Interviewer: The target is a SnoaL-like domain protein from an unclassified Marinobacterium: MNQTSVKQYVELFENLTPDSVTQFESLVTPDVRFADPFNDVRGFSKMCEILTDMFERSEDPSFTVFEWCEQPEAAYVRWEFRAKLPVLGVFTTEGVSRLSINESGLITEHLDYWDSAPLYMKLPLLGRILRSIKAKMALPS

The starting nanobody, numbered sequentially along its chain, is: QLQLVESGGGLVQAGGSMRLSCAASRNISTLKMGWHRQAPGKQRELVAKIFFTDIDYADSVKGRFTISRDNTKNTVYLQMNSLKVEDTAVYYCAARRVREPDPYWGQGTQVTVSS

Co-folded model of the target and the binder:
């Protein structure tokens, strides 16, 4: 519905820097819900905490948006995230965000769906266990 | 290592104004920044804090004090207007990364409000 609002939101994420995080204020509601595999928070300042934490805990984090589609009250955005993590090295993941949109065209929810298991699989010992489980669950090659 | 250096304190008459500055040794755009004060015989108390668009003040200073920052100068300010004798304290700049529980503190600057 509000293709301009979603386009602006997507472009801001693709060009995100520590200094541009504040620009989300005009695109989201003050009580926006922001959630991913590790977090589920409400409030613009809490969203800023999560985005700021990303920049503090990784080198050169970046999003590449592949495509998105809209419904009257929602949008679905397919993307890739890449960053260099301390100790664990380069991390790349693909995911989907569901954005809820109100009548004024503001984002009320941003829900990230992506597979966090590859992060756990990089850990000593726990990673070995998880890789073994995954191999057992996978279809035999 | 983050270092904070306060300046701008001194002696001022009641009803006057004073502006404190806090120069940081690195970029502050992603930090939770604040001003605290400690009056003689009292515990250190929050005066003002700023994180992106989230600004908050202690009730005792609302309407009189304004916190602001200039990210290009890595500096946080506290504009203090309509000063009262009760505002006499050592004022400390504080900075915290979002994940870290303990703030970095400056050395403090004395503000003395005379009647």
């Amino acid at each position: 519905m509000n293709q301009t609002s979603v386009k602006q939101y997507v472009e801001l994420f693709e060009n995100l820097t520590p200094d541009s995080v504040t620009q989300f204020e005009s695109l989201v509601t003050p009580d926006v819900r922001f959630a991913d595999p590790f977090n589920d928070v409400r409030g613009f300042s809490k969203m800023c905490e999560i985005l700021t934490d990303m920049f503090e805990r990784s080198e050169d984090p970046s999003f590449t948006v592949f495509e998105w589609c809209e419904q009257p009250e929602a949008a679905y955005v397919r993307w890739e995230f890449r960053a260099k993590l301390p100790v664990l090295g380069v991390f790349t993941t693909e995911g989907v965000s569901r954005l809820s949109i109100n009548e004024s065209g503001l984002i009320t929810e941003h829900l990230d769906y992506w597979d966090s298991a590859p992060l756990y699989m990089k850990l000593p010992l726990l990673g070995r266990i998880l890789r073994s489980i995954k191999a057992k669950m996978a279809l035999p090659s | 290592q983050l270092q904070l250096v306060e300046s701008g304190g001194g002696l001022v008459q009641a009803g006057g104004s004073m502006r404190l500055s806090c120069a940081a040794s690195r970029n502050i755009s992603t930090l939770k920044m604040g001003w605290h004060r400690q009056a003689p015989g009292k515990q250190r108390e929050l005066v003002a804090k700023i994180f992106f668009t989230d600004i908050d003040y202690a009730d005792s200073v609302k309407g009189r004090f304004t916190i602001s920052r200039d990210n290009t100068k890595n500096t946080v300010y506290l504009q203090m207007n309509s000063l009262k004798v009760e505002d006499t304290a050592v004022y400390y700049c504080a900075a915290r990364r979002v994940r870290e529980p303990d703030p970095y503190w400056g050395q403090g600057t004395q503000v003395t409000v005379s009647s």

All structures and outcomes here are computational predictions about the interface, not measurements.

Tell me plainly whether combining p.Ser29Phe, p.Thr30Asp and p.Lys32Asp in the binder helps or harms predicted binding.

Designer: It harms it greatly. In the starting CDR1, Ser29 hydrogen-bonds to target Asp19, Thr30 rests against target Pro18 and Thr52, and Lys32 forms a salt bridge with target Glu49. The variant cannot be placed reliably on the target. Two new carboxylates facing an acidic surface may be responsible, but no substitution is tested alone.

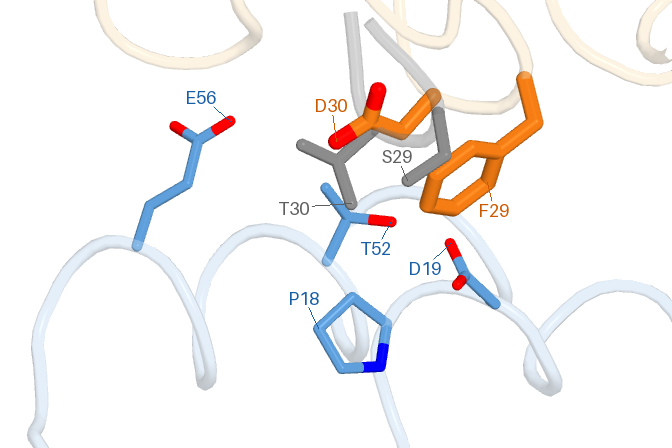
Binder p.Thr30Asp and p.Ser29Phe, with old side chains gray, new ones orange, and target Pro18, Asp19, Thr52 and Glu56 blue. These views use one predicted model apiece and draw its polar contacts as dashes; the text counts only contacts that most of the models share.

Interviewer: Does p.Lys32Arg represent an improvement in predicted binding?

Designer: No, it is neither better nor worse. Arginine keeps the positive charge and the salt bridge to target Glu49. CDR2 gains hydrogen bonds to target Ser45, while binder Phe51 loses contact with target Cys48. The starting design remains the running best.

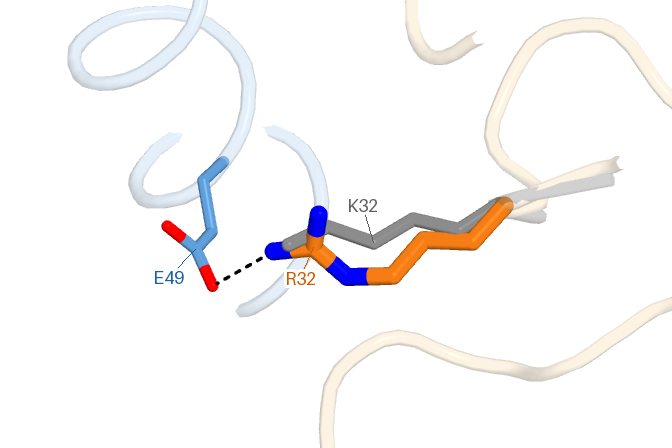
Binder p.Lys32Arg with target Glu49.

Interviewer: Is modelled binding enhanced by p.Ser29Thr with p.Pro101Asp?

Designer: Yes, greatly, and this becomes the running best. Binder Thr29 keeps the hydrogen bond to target Asp19 and adds packing against it and neighbouring Pro18, plausibly through its extra methyl group. Position 101, in CDR3, has no steady target contact before or after, but replacing proline could alter the loop, so the credit cannot be divided.

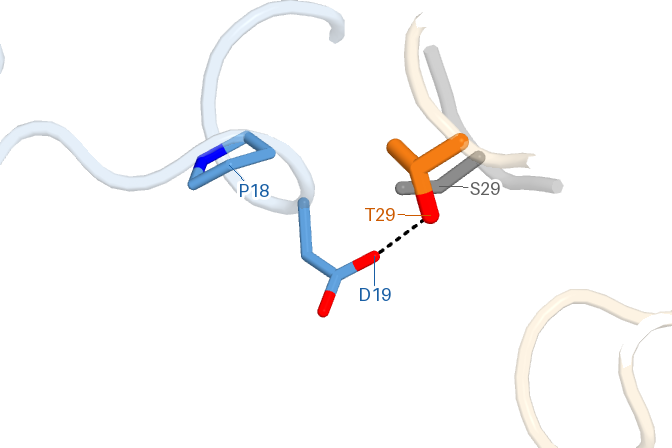
Binder p.Ser29Thr with target Pro18 and Asp19.

Interviewer: What is your best estimate of whether p.Thr29Ser, p.Phe51Thr and p.Val98Thr together strengthen, weaken or preserve binding?

Designer: They weaken it sharply, by this prediction, leaving no dependable bound arrangement. In the running best, Phe51 in CDR2 lies against target Cys48 and Glu49, and Val98 in CDR3 against target Glu49 and Asp53. All three substitutions remove nonpolar surface from contacting residues, which may explain the loss.

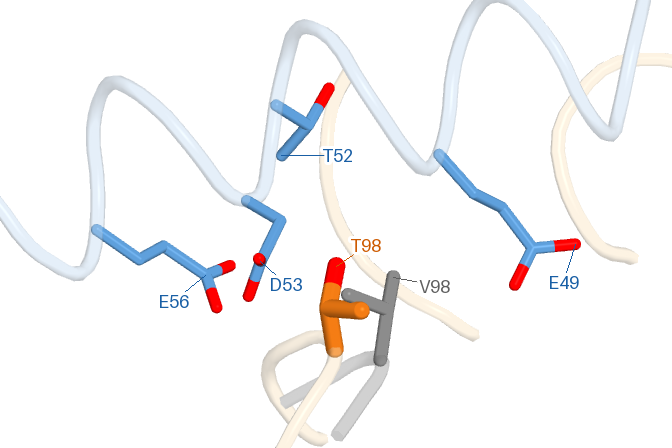
Binder p.Val98Thr with target Glu49, Thr52, Asp53 and Glu56.

Interviewer: Do p.Arg26Leu, p.Phe51Trp and p.Arg97Leu together help or harm predicted binding?

Designer: They harm it badly. Binder Arg26 in CDR1 and Arg97 in CDR3 both form salt bridges with target Glu56, which leucine cannot do. Leu97 still touches that glutamate, whereas Leu26 has no steady partner. Binder Trp51 keeps the phenylalanine's contacts, so I suspect the lost charges, though the larger ring could contribute.

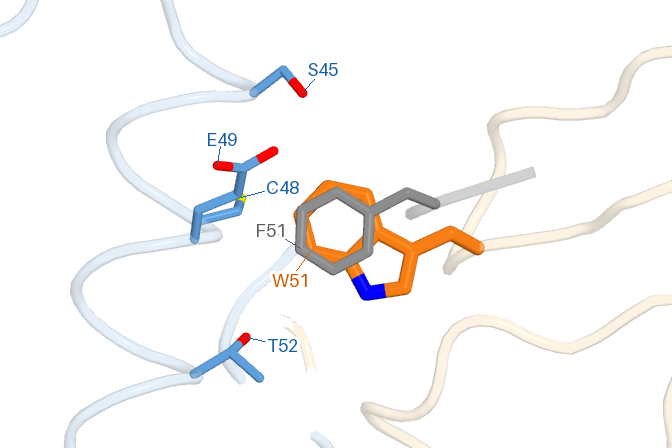
Binder p.Phe51Trp with target Ser45, Cys48, Glu49 and Thr52.

Interviewer: Is the variant with p.Arg26Asn and p.Thr30Asp an improvement in computed binding?

Designer: No, a large regression. Target Glu56 loses its salt bridge with binder Arg26 and its hydrogen bond with binder Thr30, and now has the negative Asp30 nearby. Binder Thr29 also loses its hold on target Pro18 and Asp19. Trading attraction for repulsion is a likely cause.

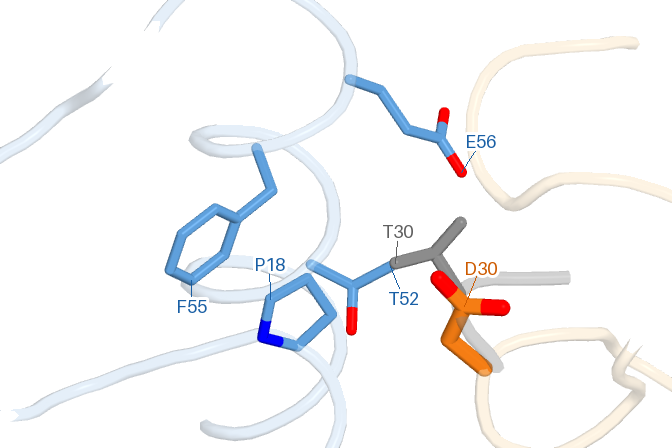
Binder p.Thr30Asp with target Pro18, Thr52, Phe55 and Glu56.

Interviewer: Is predicted binding enhanced by p.Thr30Asn?

Designer: Yes, enhanced, making this the running best. Like threonine, Asn30 sits against target Pro18 and Thr52, but its neutral amide also hydrogen-bonds to the backbone of the first and to the second. CDR2 gains contacts with target Phe44 and Ser45. These gains apparently outweigh the lost links from binder positions 26 and 30 to target Glu56, and from Thr29 to target Pro18 and Asp19.

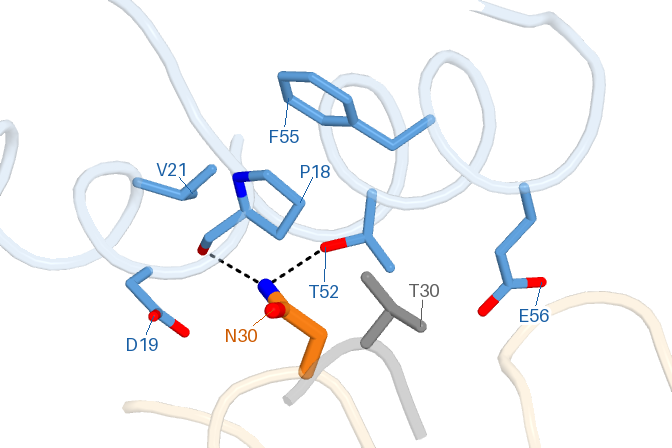
Binder p.Thr30Asn with target Pro18, Asp19, Val21, Thr52, Phe55 and Glu56.

Interviewer: Would you estimate that p.Lys32Tyr, p.Glu100Asp and p.Asp101Glu together strengthen, weaken or preserve binding?

Designer: They strengthen it in the model, and all three join the running best. Binder Tyr32 replaces the salt bridge to target Glu49 with a hydrogen bond. Positions 100 and 101 stay acidic and make no steady target contact. Tyrosine is the natural suspect, but this variant does not isolate it.

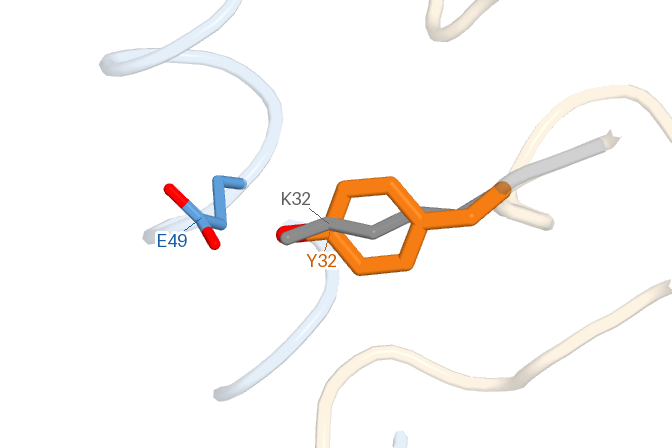
Binder p.Lys32Tyr with target Glu49.

Interviewer: Tell me plainly whether combining p.Tyr32Lys, p.Phe51Tyr and p.Arg99Asn helps or harms modelled binding.

Designer: It harms it greatly. Binder Lys32 regains the salt bridge to target Glu49, and Tyr51 keeps the phenylalanine's contacts. In CDR3, Arg99 lies against target Asp53 and Arg57 and pairs its charge with the aspartate. The shorter, neutral Asn99 offers hydrogen bonds to target Asp53 and Glu56 instead. Losing both the arginine and the ring at 32 may matter.

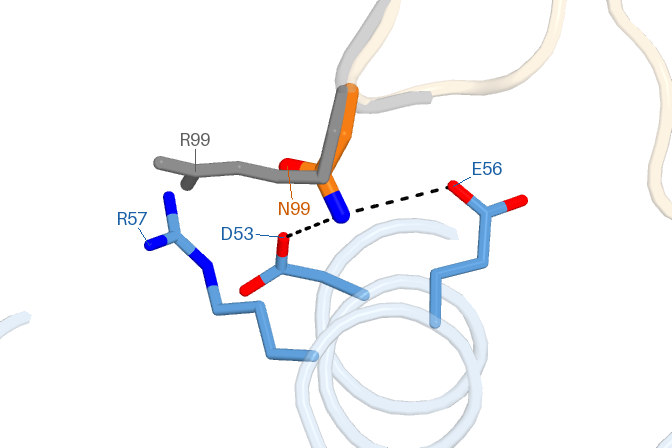
Binder p.Arg99Asn with target Asp53, Glu56 and Arg57.

Interviewer: Does p.Arg99Asp alone improve predicted binding?

Designer: No, it is a regression. The backbone hydrogen bond to target Glu56 survives, but the salt bridge to target Asp53 disappears and a negative charge arrives beside that glutamate. Although binder Arg99 sits near the positive target Arg57, the surrounding acids seem to count for more.

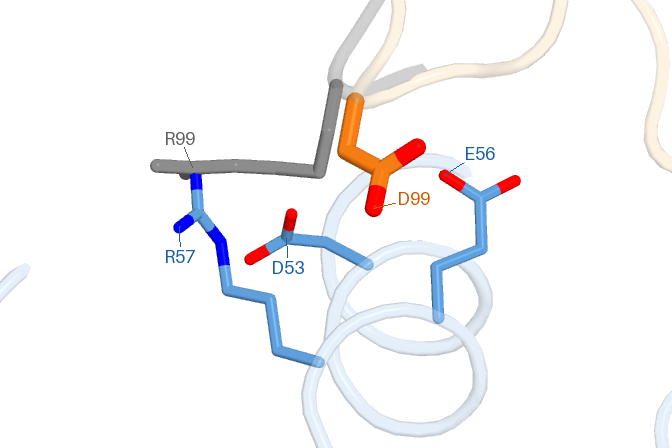
Binder p.Arg99Asp with target Asp53, Glu56 and Arg57.

Interviewer: Is computed binding enhanced by p.Thr29Ser with p.Asn30Thr?

Designer: No, diminished. In the running best, Thr29 rests against target Thr22, whereas serine only grazes that area. Binder Thr30 still meets target Pro18 and Thr52 but lacks both of asparagine's hydrogen bonds, consistent with the earlier gain from asparagine alone.

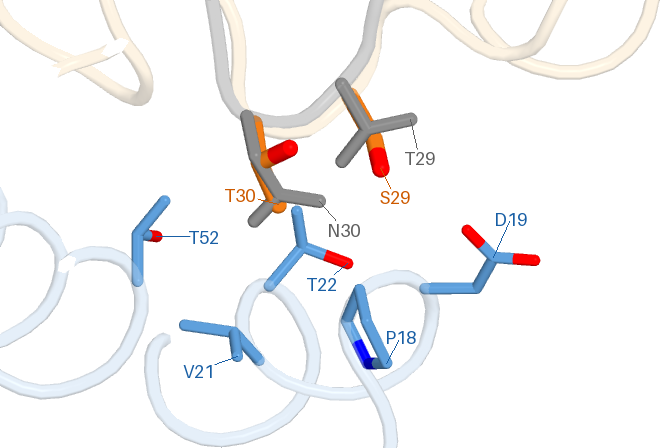
Binder p.Asn30Thr and p.Thr29Ser with target Pro18, Asp19, Val21, Thr22 and Thr52.

Interviewer: What is your estimate for p.Phe51Tyr with p.Arg99Lys: is binding strengthened, weakened or preserved?

Designer: Weakened, by this prediction. Binder Lys99 is still positive, yet it settles against target Glu56 and makes no salt bridge to target Asp53. Binder Tyr51 keeps its backbone hydrogen bond to target Ser45 but loses the packing there. Charge alone may be insufficient at 99, though the tyrosine could share the blame.

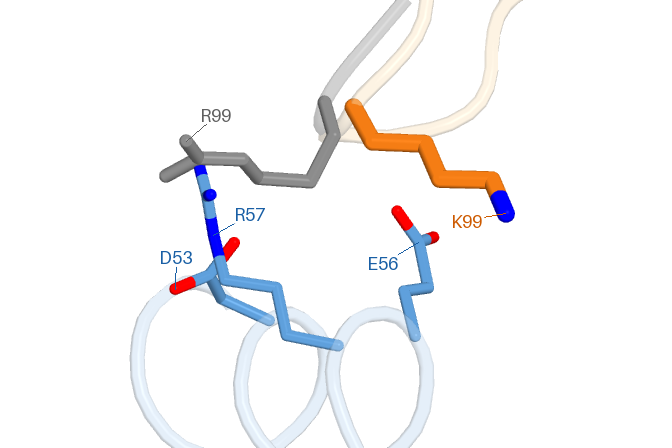
Binder p.Arg99Lys with target Asp53, Glu56 and Arg57.

Interviewer: Do p.Thr29Met and p.Thr53Phe together help or harm expected binding?

Designer: They harm it severely. Binder position 29 shifts its contact from target Thr22 to Asp19. In CDR2, Phe53 reaches target Glu25 but gives up threonine's side-chain hydrogen bond to target Ser45, and binder Phe52 loses contact with target Phe44. Extra bulk at either site may disturb the fit.

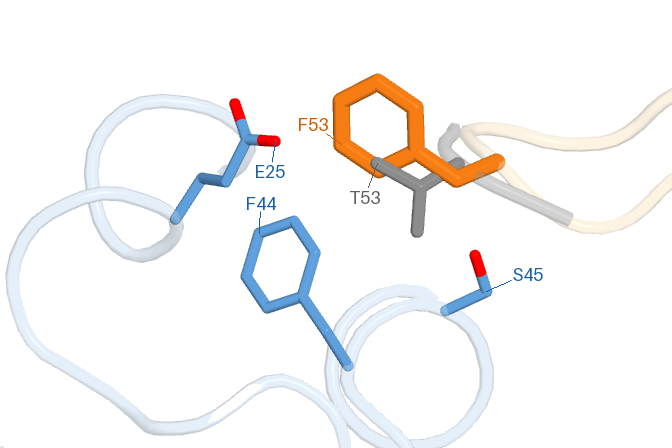
Binder p.Thr53Phe with target Glu25, Phe44 and Ser45.

Interviewer: Does p.Arg97Ser represent an improvement in modelled binding?

Designer: No, it is about level, so the running best keeps Arg97. That arginine leans on target Glu56, which serine scarcely reaches, and binder Asn27 also loses its hydrogen bond to target Asp19. Neither contact appears essential here.

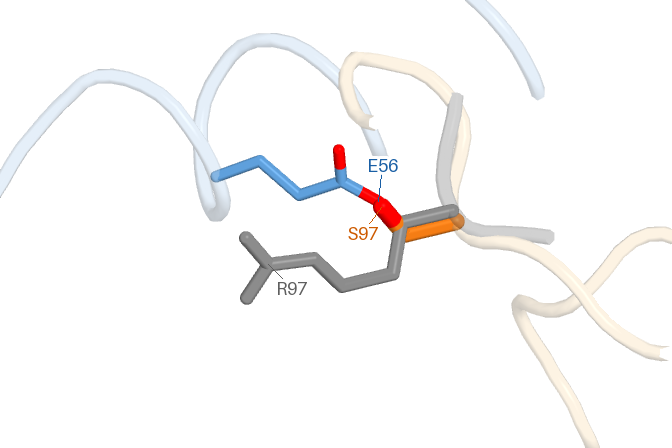
Binder p.Arg97Ser with target Glu56.

Interviewer: Is predicted binding enhanced by p.Thr53Val?

Designer: No, essentially unaltered, and Thr53 stays. Valine has a similar shape and keeps both the packing against target Phe44 and the backbone hydrogen bond to target Ser45. The hydroxyl's bond to that serine seems dispensable, so its loss alone probably does not explain the result with Met29 and Phe53.

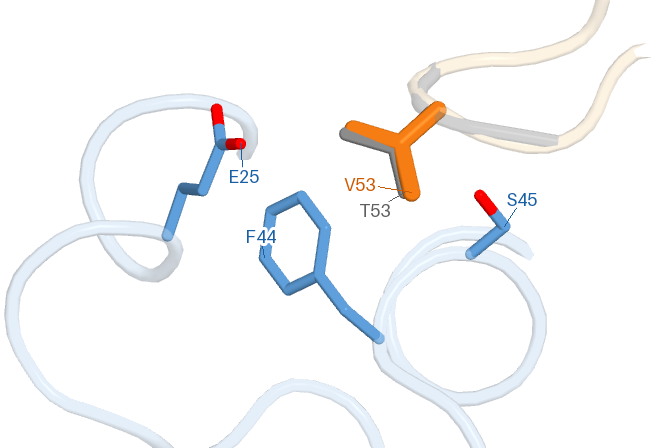
Binder p.Thr53Val with target Glu25, Phe44 and Ser45.

Interviewer: Could you estimate whether p.Tyr32Phe strengthens, weakens or preserves binding?

Designer: It preserves it, as modelled, and the running best is unchanged. Phenylalanine lies against target Glu49 where tyrosine donates a hydrogen bond. This suggests that the ring can serve without the hydroxyl.

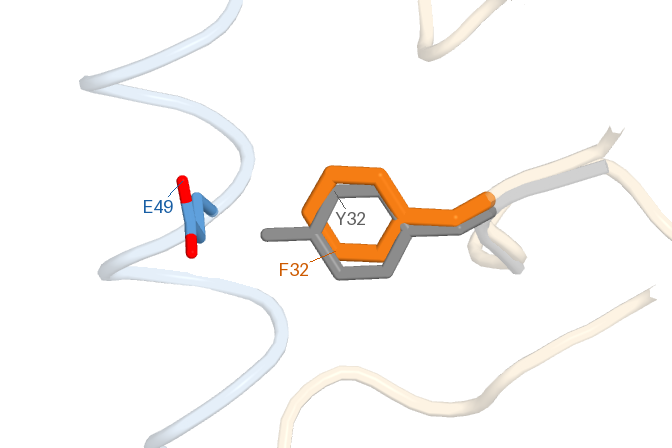
Binder p.Tyr32Phe with target Glu49.

Interviewer: Is p.Tyr32Arg an improvement in predicted binding?

Designer: No, a regression. Binder Arg32 replaces the hydrogen bond to target Glu49 with a salt bridge, and binder Arg97 gains another with target Glu56, so the contacts do not explain the loss. Since arginine roughly matches lysine earlier, and phenylalanine matches tyrosine, I infer that this position prefers a ring to a positive charge.

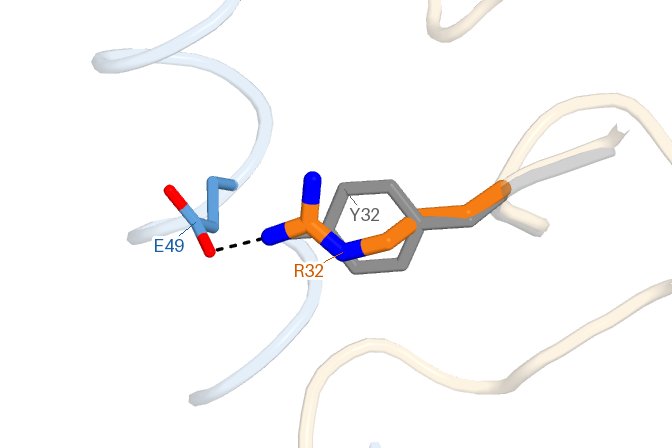
Binder p.Tyr32Arg with target Glu49.

Interviewer: Which design is best overall?

Designer: The one carrying p.Ser29Thr, p.Thr30Asn, p.Lys32Tyr, p.Glu100Asp and p.Pro101Glu relative to the start. Its predicted binding is far better than the starting design's, and its interface is modelled with confidence.

Its sequence is: QLQLVESGGGLVQAGGSMRLSCAASRNITNLYMGWHRQAPGKQRELVAKIFFTDIDYADSVKGRFTISRDNTKNTVYLQMNSLKVEDTAVYYCAARRVRDEDPYWGQGTQVTVSS

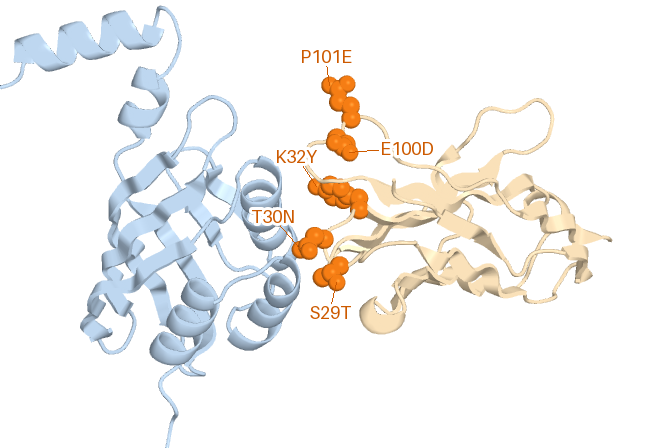
The whole final complex, with the target pale blue, the binder pale orange, and side chains that differ from the start as orange spheres.

Interviewer: What does this target want from a binder?

Designer: The predictions favor a close fit to its largely acidic helical surface. In CDR1, that means asparagine at 30, hydrogen-bonding to target Thr52 and the Pro18 backbone, and tyrosine or phenylalanine at 32 beside target Glu49. Threonine looks preferable at 29, though that evidence comes only from combined substitutions.

In CDR2, the favored design sets Phe51 against target Ser45 and Glu49, and Phe52, which is never varied, against target Val21, Thr22, Phe44 and Cys48. A small branched residue, threonine or valine, suits 53, while the binder backbone at 51, 53 and 54 hydrogen-bonds to target Ser45.

In CDR3, the predictions favor Arg99 paired with target Asp53, alongside Val98 covering target Glu49, Thr52 and Asp53. Binder position 97 tolerates serine.

They disfavor aspartate at binder position 99 and arginine in place of the ring at 32. Less certainly, because the substitutions come in groups, they argue against acids at 30 and 32, bulky residues at 29 and 53, and replacing Phe51 or Val98. Even on this acidic surface, more salt bridges do not guarantee better predicted binding.